User: The target is C-type lectin domain containing 5A from Toxicofera, possibly a single domain of it.

Target sequence: MSWCFASKTQTNMNWKLMGTIVPTLTIKLIGSSLFFLYISQIFSEVPKITSPGKTSCLIRWTLYEGKCYHFSTLQNTWDGSQKMCAQFNSHLVIISNKAELAFLISKTQTADYFIGLRNSNGQWKWIDNTKFEPGLFSIQDKTNDCATIGLNSTISRSCSELNRFICEETV

Starting minibinder sequence: ESLVRAVRRYVRRDPRAARRLLRREIRRRIRRARRRGQNPQLLEELRAMLEDIIDRVVERPEEAENPNTISNLELIERILEA

In silico complex, binder last:
Amino acid sequence: MSWCFASKTQTNMNWKLMGTIVPTLTIKLIGSSLFFLYISQIFSEVPKITSPGKTSCLIRWTLYEGKCYHFSTLQNTWDGSQKMCAQFNSHLVIISNKAELAFLISKTQTADYFIGLRNSNGQWKWIDNTKFEPGLFSIQDKTNDCATIGLNSTISRSCSELNRFICEETV
Amino acid sequence: ESLVRAVRRYVRRDPRAARRLLRREIRRRIRRARRRGQNPQLLEELRAMLEDIIDRVVERPEEAENPNTISNLELIERILEA
Repeated sequence: MSWCFASKTQTNMNWKLMGTIVPTLTIKLIGSSLFFLYISQIFSEVPKITSPGKTSCLIRWTLYEGKCYHFSTLQNTWDGSQKMCAQFNSHLVIISNKAELAFLISKTQTADYFIGLRNSNGQWKWIDNTKFEPGLFSIQDKTNDCATIGLNSTISRSCSELNRFICEETV
Repeated sequence: ESLVRAVRRYVRRDPRAARRLLRREIRRRIRRARRRGQNPQLLEELRAMLEDIIDRVVERPEEAENPNTISNLELIERILEA
């Protein structure tokens, strides 16, 4: 009998606490929502460009078709190259079409450059995990696991070999 | 003091000496990053980028207010201090 009364009293106390907690949480949720809406509205007032991509690049970087690229003079391993690109909010280049490939090759002069393509368990994949499409280019000498491009060849090389590399700015 | 503010200050207050003063500031920041163990090759790349920015800003002082120049300086400073 007393436990039943204490349970009913405790239920009434919980209801009164619910009446206090619910308005407090509601105010905090509304305040947080208004803050996010306010922040979103401030960022919305920045002109949104929905036309072509970038019109300028980081200094000493190359603009092509709205993308920014860096052709390193440094040499590194494949993994080291990816980490270097990451310092600049970038990644090893992902090549999406033949025009992009031709542009990149025209900039390589006489050197080979690591790109964001490597072999993992018998499959060539870009660093965004998309499969390599063989129609884009042929990789010569597939005995190694990292890809380079250069004026005369696209070839596999040891991922531990020191090579120049091409970064592409992350969108 | 941020690199952006240093660039603005030298270009406004002492334009004839701005190149020399900015190069000295860059050398100081590069030495500090090297003492902290930053990659020497990365630091050389950052130095080259900063030298090119200095040349632009000294030749055309309005470039110090260019948003692209500001973004470049902020990124480079973040990398130097990482």

Model: All structures and binding outcomes here are computational predictions, and none has been measured.

User: The first variant changes the binder from Q to L at position 41, L to P at position 46 and I to L at position 53. What happens?

Model: Predicted affinity decreases sharply, so the starting design remains the baseline. Originally, binder Q41, L46 and I53 rest against target L74, F88 and I59, respectively, but the variant cannot be placed reliably on the target. Proline is the likeliest culprit, since it cannot donate the backbone hydrogen bond a helix needs and here sits inside helix 3.

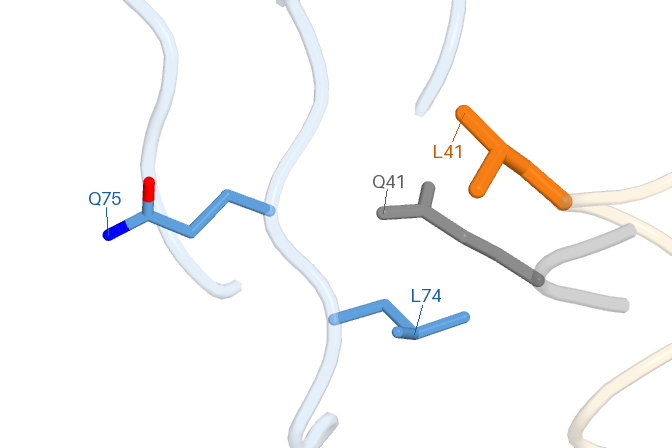
Q to L at position 41 beside target L74 and Q75, with the old side chain gray, the new one orange and target residues blue. These views use one predicted model apiece and draw its polar contacts as dashes; only those that persist from model to model count as bonds in the text.

User: What about Q to K at position 41 with I to L at position 53?

Model: The pair is predicted to be harmless, with no gain, so the baseline stays. Binder K41 keeps the contact with target L74 and adds a hydrogen bond to the backbone of target Q75. Binder L53 meets target I59 as isoleucine does, suggesting that either hydrophobic shape fits.

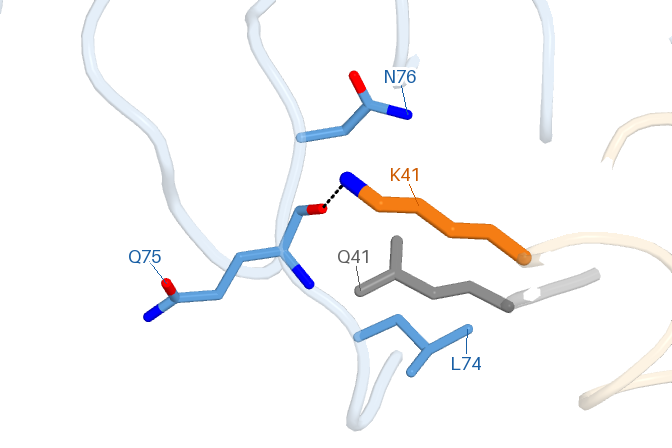
Q to K at position 41, with target L74, Q75 and N76.

User: And S to R at position 71?

Model: This edit is expected to enhance affinity. Binder S71, in helix 5, has no stable contact with the target, whereas arginine lies against target L58 and forms a salt bridge with target E169. Its length and positive charge probably let it engage partners beyond serine's reach. R71 joins the baseline.

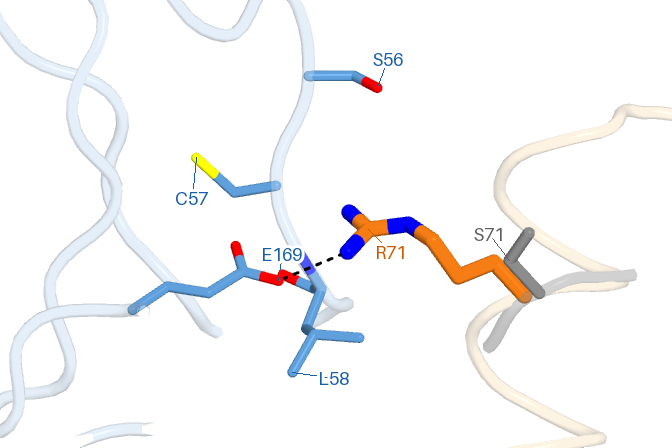
S to R at position 71, with target S56, C57, L58 and E169.

User: How does N to H at position 68 fare with A to Q at position 82?

Model: It is a predicted loss, and neither edit is kept. Binder N68, in helix 5, hydrogen bonds to target S56 and the backbone of target C57. Histidine touches both but keeps only the backbone bond, and binder R71 loses its contacts with target L58 and E169. The binder's terminal Q82 just grazes target Q87. The bulkier ring may fit this target loop poorly.

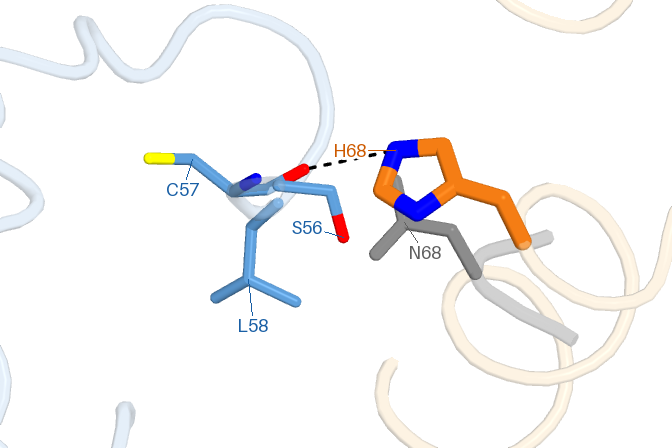
N to H at position 68, with target S56, C57 and L58.

User: Suppose I to V at position 26 accompanies N to H at position 68?

Model: That variant is expected to be a weaker binder, leaving the baseline unchanged. Position 26, in helix 2, engages the target with neither side chain. Binder H68 keeps the hydrogen bonds to target S56 and C57 this time, yet binder R71 again loses its partners. Preserving those bonds is apparently not enough.

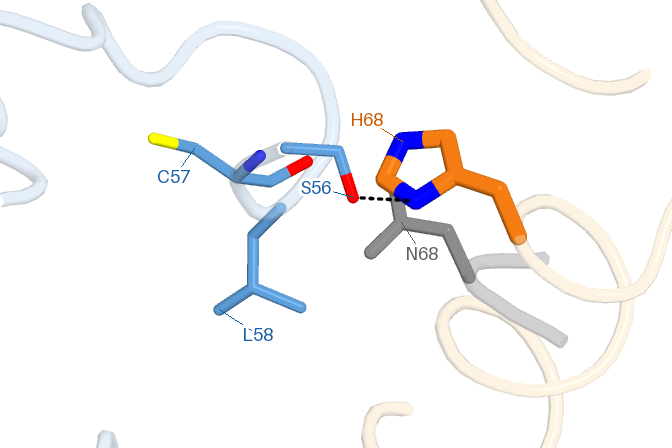
N to H at position 68, beside target S56, C57 and L58.

User: What does E to R at position 74 do?

Model: Predicted affinity is about the same, and the edit is not adopted. Neither side chain at this helix 5 position makes lasting contact with the target, which may explain why the charge reversal is tolerated. Elsewhere, binder E45 gains a salt bridge to target R60, without evident benefit.

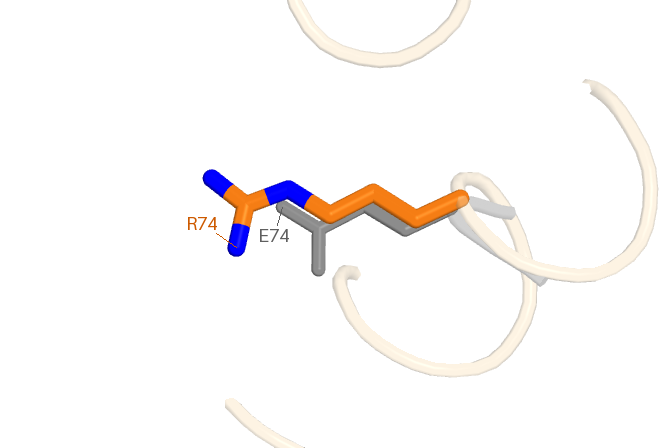
E to R at position 74, with no target residue near enough to draw.

User: How about D to P at position 14 with N to H at position 68?

Model: This is a large predicted loss, so the baseline holds. Binder H68 lacks asparagine's hydrogen bond to target S56, and binder R71 again parts from target L58 and E169. Position 14 lies in a binder loop and has no stable target contact before or after. Proline might strain that loop, but the contacts do not explain the size of the loss.

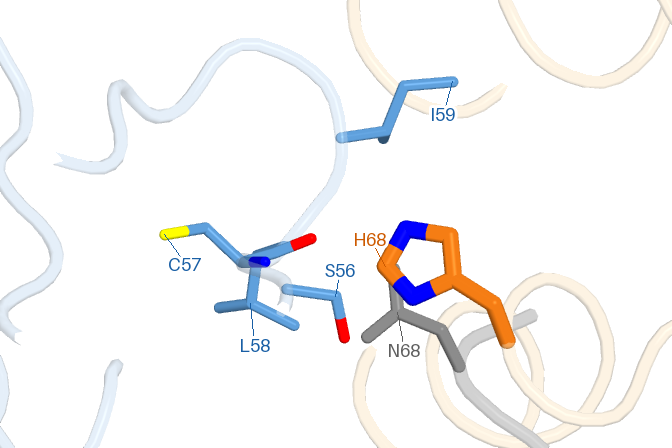
N to H at position 68, with target S56, C57, L58 and I59.

User: What comes of A to V at position 6, R to D at position 60 and N to S at position 66?

Model: Expected affinity hardly moves, and none is carried forward. Binder position 6 is in helix 1 and the other two are in loops. All stay out of steady contact with the target, consistent with their tolerance of change.

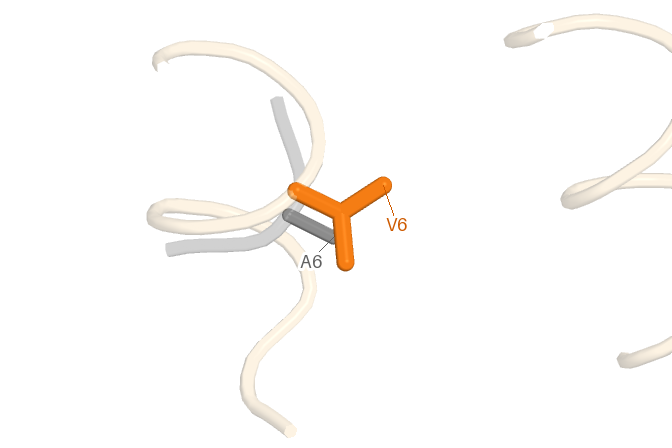
A to V at position 6, with no target residue close enough to show.

User: And Q to R at position 41, A to S at position 48 and R to K at position 78?

Model: Together they are expected to reduce affinity greatly, and all are dropped. Binder R41 still leans on target L74. Serine replaces binder A48's nonpolar contact with target R60 by a hydrogen bond, and binder K78 loses arginine's faint touch on target N89. Binder R71 also slips off target L58. Losing nonpolar contact may matter, but no single edit can be blamed.

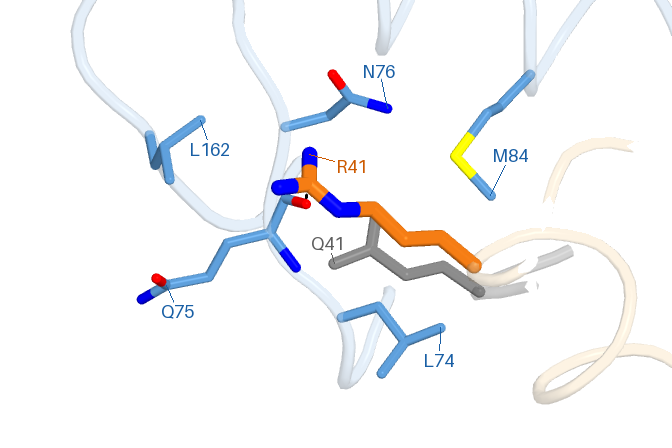
Q to R at position 41, with target L74, Q75, N76, M84 and L162.

User: What about N to D at position 39 with Q to L at position 41?

Model: Predicted affinity increases, and both edits enter the baseline. Position 39, in a binder loop, has no steady target partner either way. Where binder Q41 rests on target L74, leucine lightly brushes target L74, Q75, N76 and M84. Binder E45 gains a salt bridge to target R60, while binder R71 leaves target L58. Leucine may suit this partly hydrophobic patch, or aspartate may stabilize the start of helix 3, but their contributions cannot be separated.

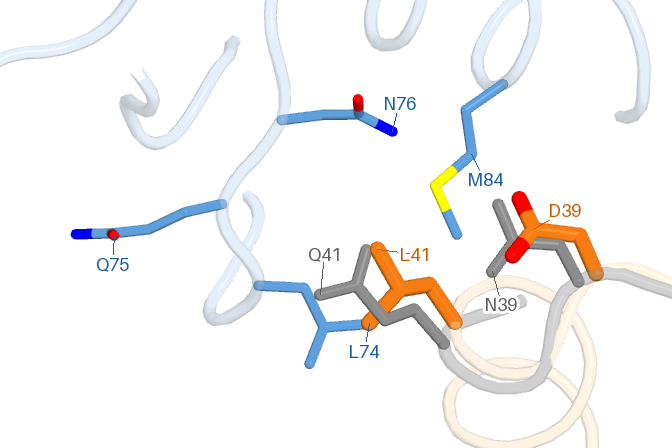
Q to L at position 41 and N to D at position 39, with target L74, Q75, N76 and M84.

User: How do L to P at position 46 and R to W at position 56 turn out?

Model: They are predicted to be very harmful and are discarded. Binder P46 still touches target F88, but W56 loses arginine's contact with target I59. Other contacts shift: some form, while binder L42 leaves target Q87 and F88, and binder A48 leaves target R60. Distortion of helix 3 would fit both variants containing P46, though tryptophan may contribute here.

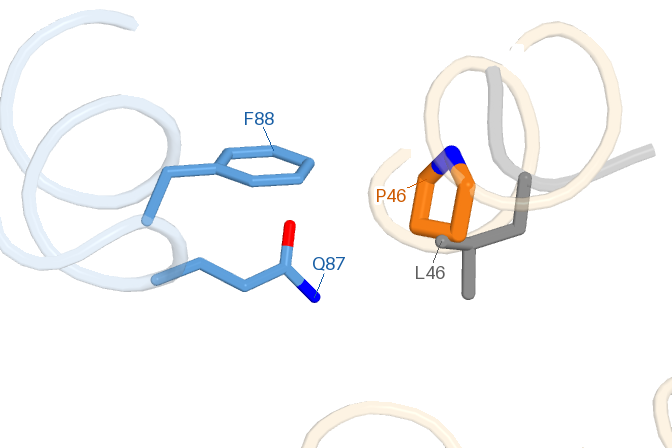
L to P at position 46, with target Q87 and F88.

User: What happens with E to K at position 45 alone?

Model: Predicted affinity decreases steeply, so the baseline keeps glutamate. Binder E45, in helix 3, forms a salt bridge with target R60 and a hydrogen bond with target H70. With lysine, no dependable bound arrangement emerges. A positive charge facing that arginine probably turns attraction into repulsion.

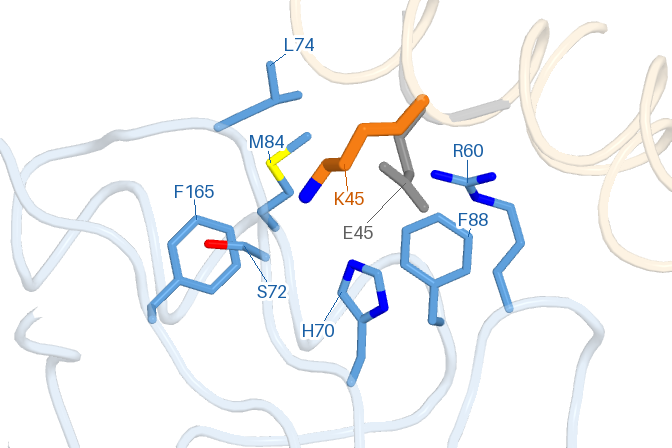
E to K at position 45, laid onto the earlier design's pose, with target R60, H70, S72, L74, M84, F88 and F165.

User: And Q to L at position 38?

Model: The edit is predicted to be neutral and is not retained. Neither residue at this binder loop position holds on to the target. Nearby, binder L41 settles against target M84, apparently to little effect.

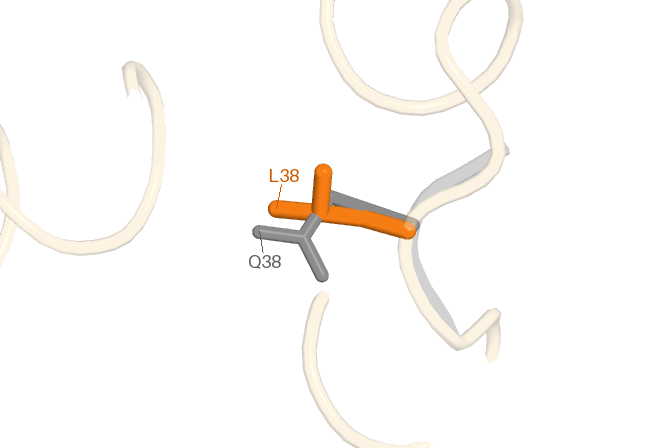
Q to L at position 38, with no target residue within drawing range.

User: What about R to P at position 71 with N to H at position 72?

Model: This is expected to be a much weaker binder, and the baseline stands. Proline removes binder R71's salt bridge with target E169 and may distort helix 5. Binder N72 nestles against target L58 and I59 and hydrogen bonds to the latter's backbone. Histidine keeps that bond and adds another to the backbone of target C57, but no longer sits snugly on target I59. Either edit could contribute.

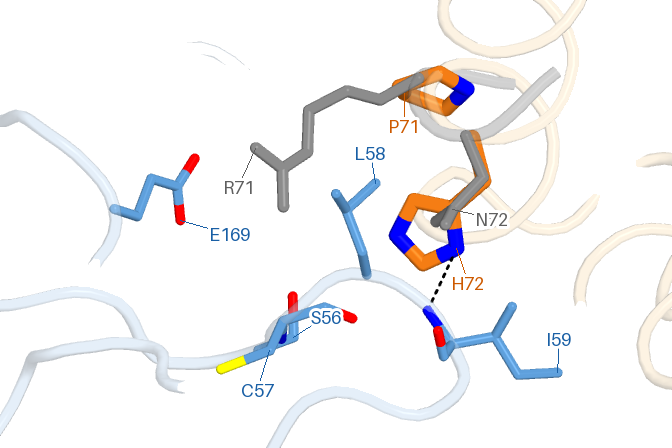
N to H at position 72 and R to P at position 71, with target S56, C57, L58, I59 and E169.

User: How does a variant with Q to L at position 38, I to L at position 79 and A to Q at position 82 do?

Model: It brings a predicted gain and becomes the baseline. Binder L38 has no steady partner, L79 in helix 5 meets target F88 as isoleucine does, and binder Q82 adds a glancing contact with target Q87. Binder E45 loses its hydrogen bond to target H70. These modest changes do not clearly explain the gain.

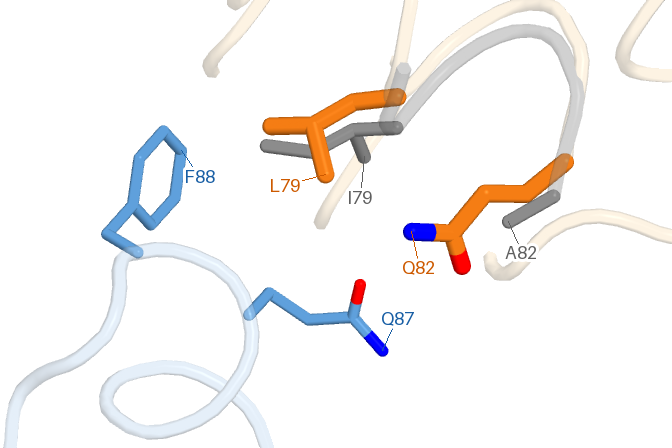
I to L at position 79 and A to Q at position 82, with target Q87 and F88.

User: What of E to Y at position 51 with N to H at position 68?

Model: The pair is expected to reduce affinity and is left out. Position 51, in helix 3, makes no stable target contact with either residue. Binder N68 now only skims target S56 and C57, while histidine hydrogen bonds to the latter's backbone, so the contacts offer no clear explanation. Histidine's recurring losses suggest a poor fit, although each comes with another edit.

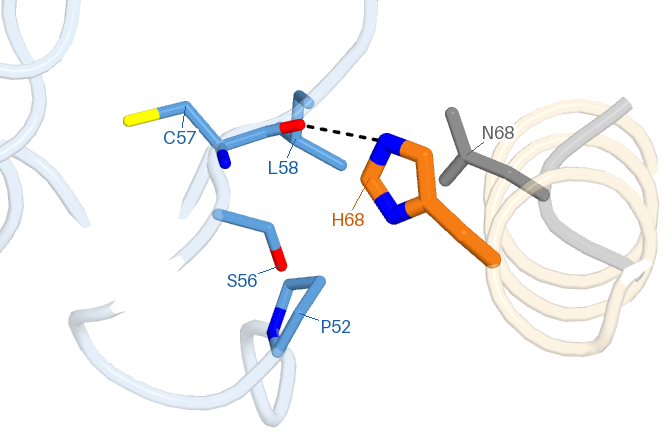
N to H at position 68, with target P52, S56, C57 and L58.

User: And A to V at position 6 with L to I at position 79?

Model: Predicted affinity is essentially unchanged, as is the baseline. Position 6 remains outside the interface, and either side chain at 79 contacts target F88, though binder L42 loses touch with target M84. This hints that leucine at 79 does not by itself account for the earlier gain.

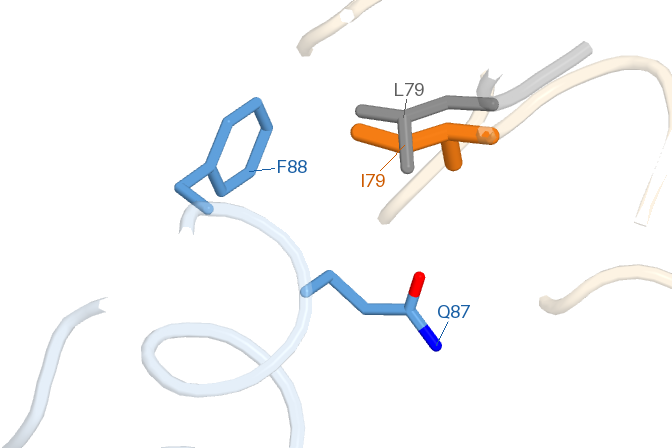
L to I at position 79, with target Q87 and F88.

User: What follows from L to E at position 41, A to E at position 48 and L to I at position 79?

Model: A large predicted loss follows, and none is kept. Binder E41 holds leucine's contact with target L74 but not N76, while binder I79 still meets target F88. Binder E48 stays against target R60 and adds a salt bridge to it, but binder E45 loses its own bridge there, regaining its bond to target H70. The glutamates at 45 and 48 may compete for that arginine, and negative charge may suit position 41 poorly.

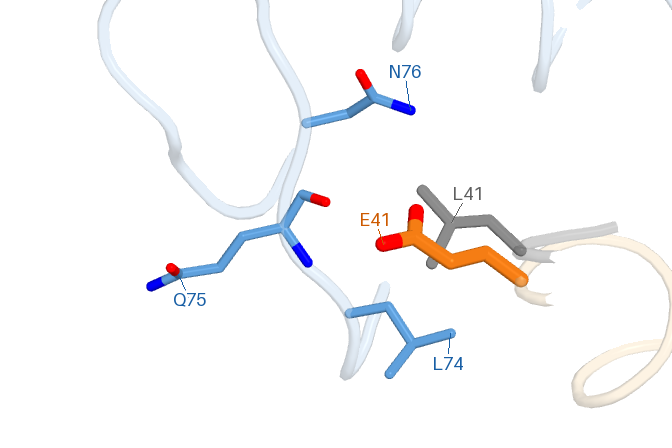
L to E at position 41, with target L74, Q75 and N76.

User: Which design is best overall, and what does this target want from a binder?

Model: The best predicted design is: ESLVRAVRRYVRRDPRAARRLLRREIRRRIRRARRRGLDPLLLEELRAMLEDIIDRVVERPEEAENPNTIRNLELIERLLEQ

It is expected to be a much stronger binder than the start, and carries Q to L at position 38, N to D at position 39, Q to L at position 41, S to R at position 71, I to L at position 79 and A to Q at position 82.

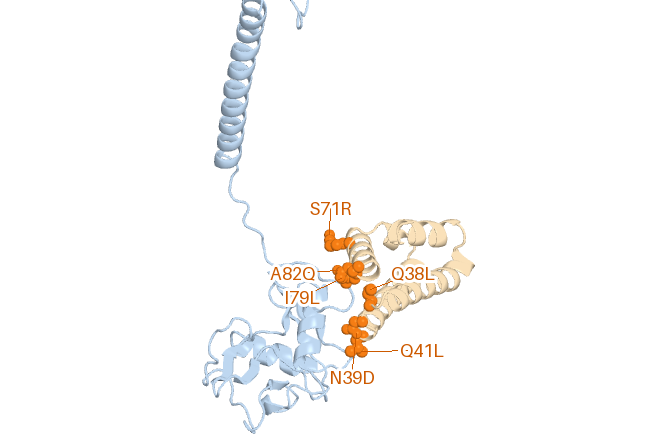
The whole final complex, with the target pale blue, the binder pale orange and side chains that differ from the start as orange spheres.

The predictions favor an interface carried by binder helices 3 and 5, with hydrophobic side chains covering two target patches. Binder L42, L46, M49 and L79 gather around target F88, while binder M49, I53 and L75, joined by R56, cover target L58 and I59. Leucine and isoleucine both appear acceptable at 53 and 79. Binder position 41, beside target L74, accommodates glutamine, lysine or leucine, with leucine in the best design.

Around target R60, the predictions favor acidic binder residues at 45 and 52, with a small alanine at 48. They also favor binder N72 against the backbone of target I59, and arginine at 71, which is predicted to be helpful on its own, although its salt bridge to target E169 is not among the final design's main contacts.

The clearest thing to avoid is lysine at binder position 45. With less certainty, because the edits come in combinations, the predictions also disfavor proline within the contact helices, histidine at 68, and serine or glutamate at 48, even where these add a hydrogen bond or salt bridge.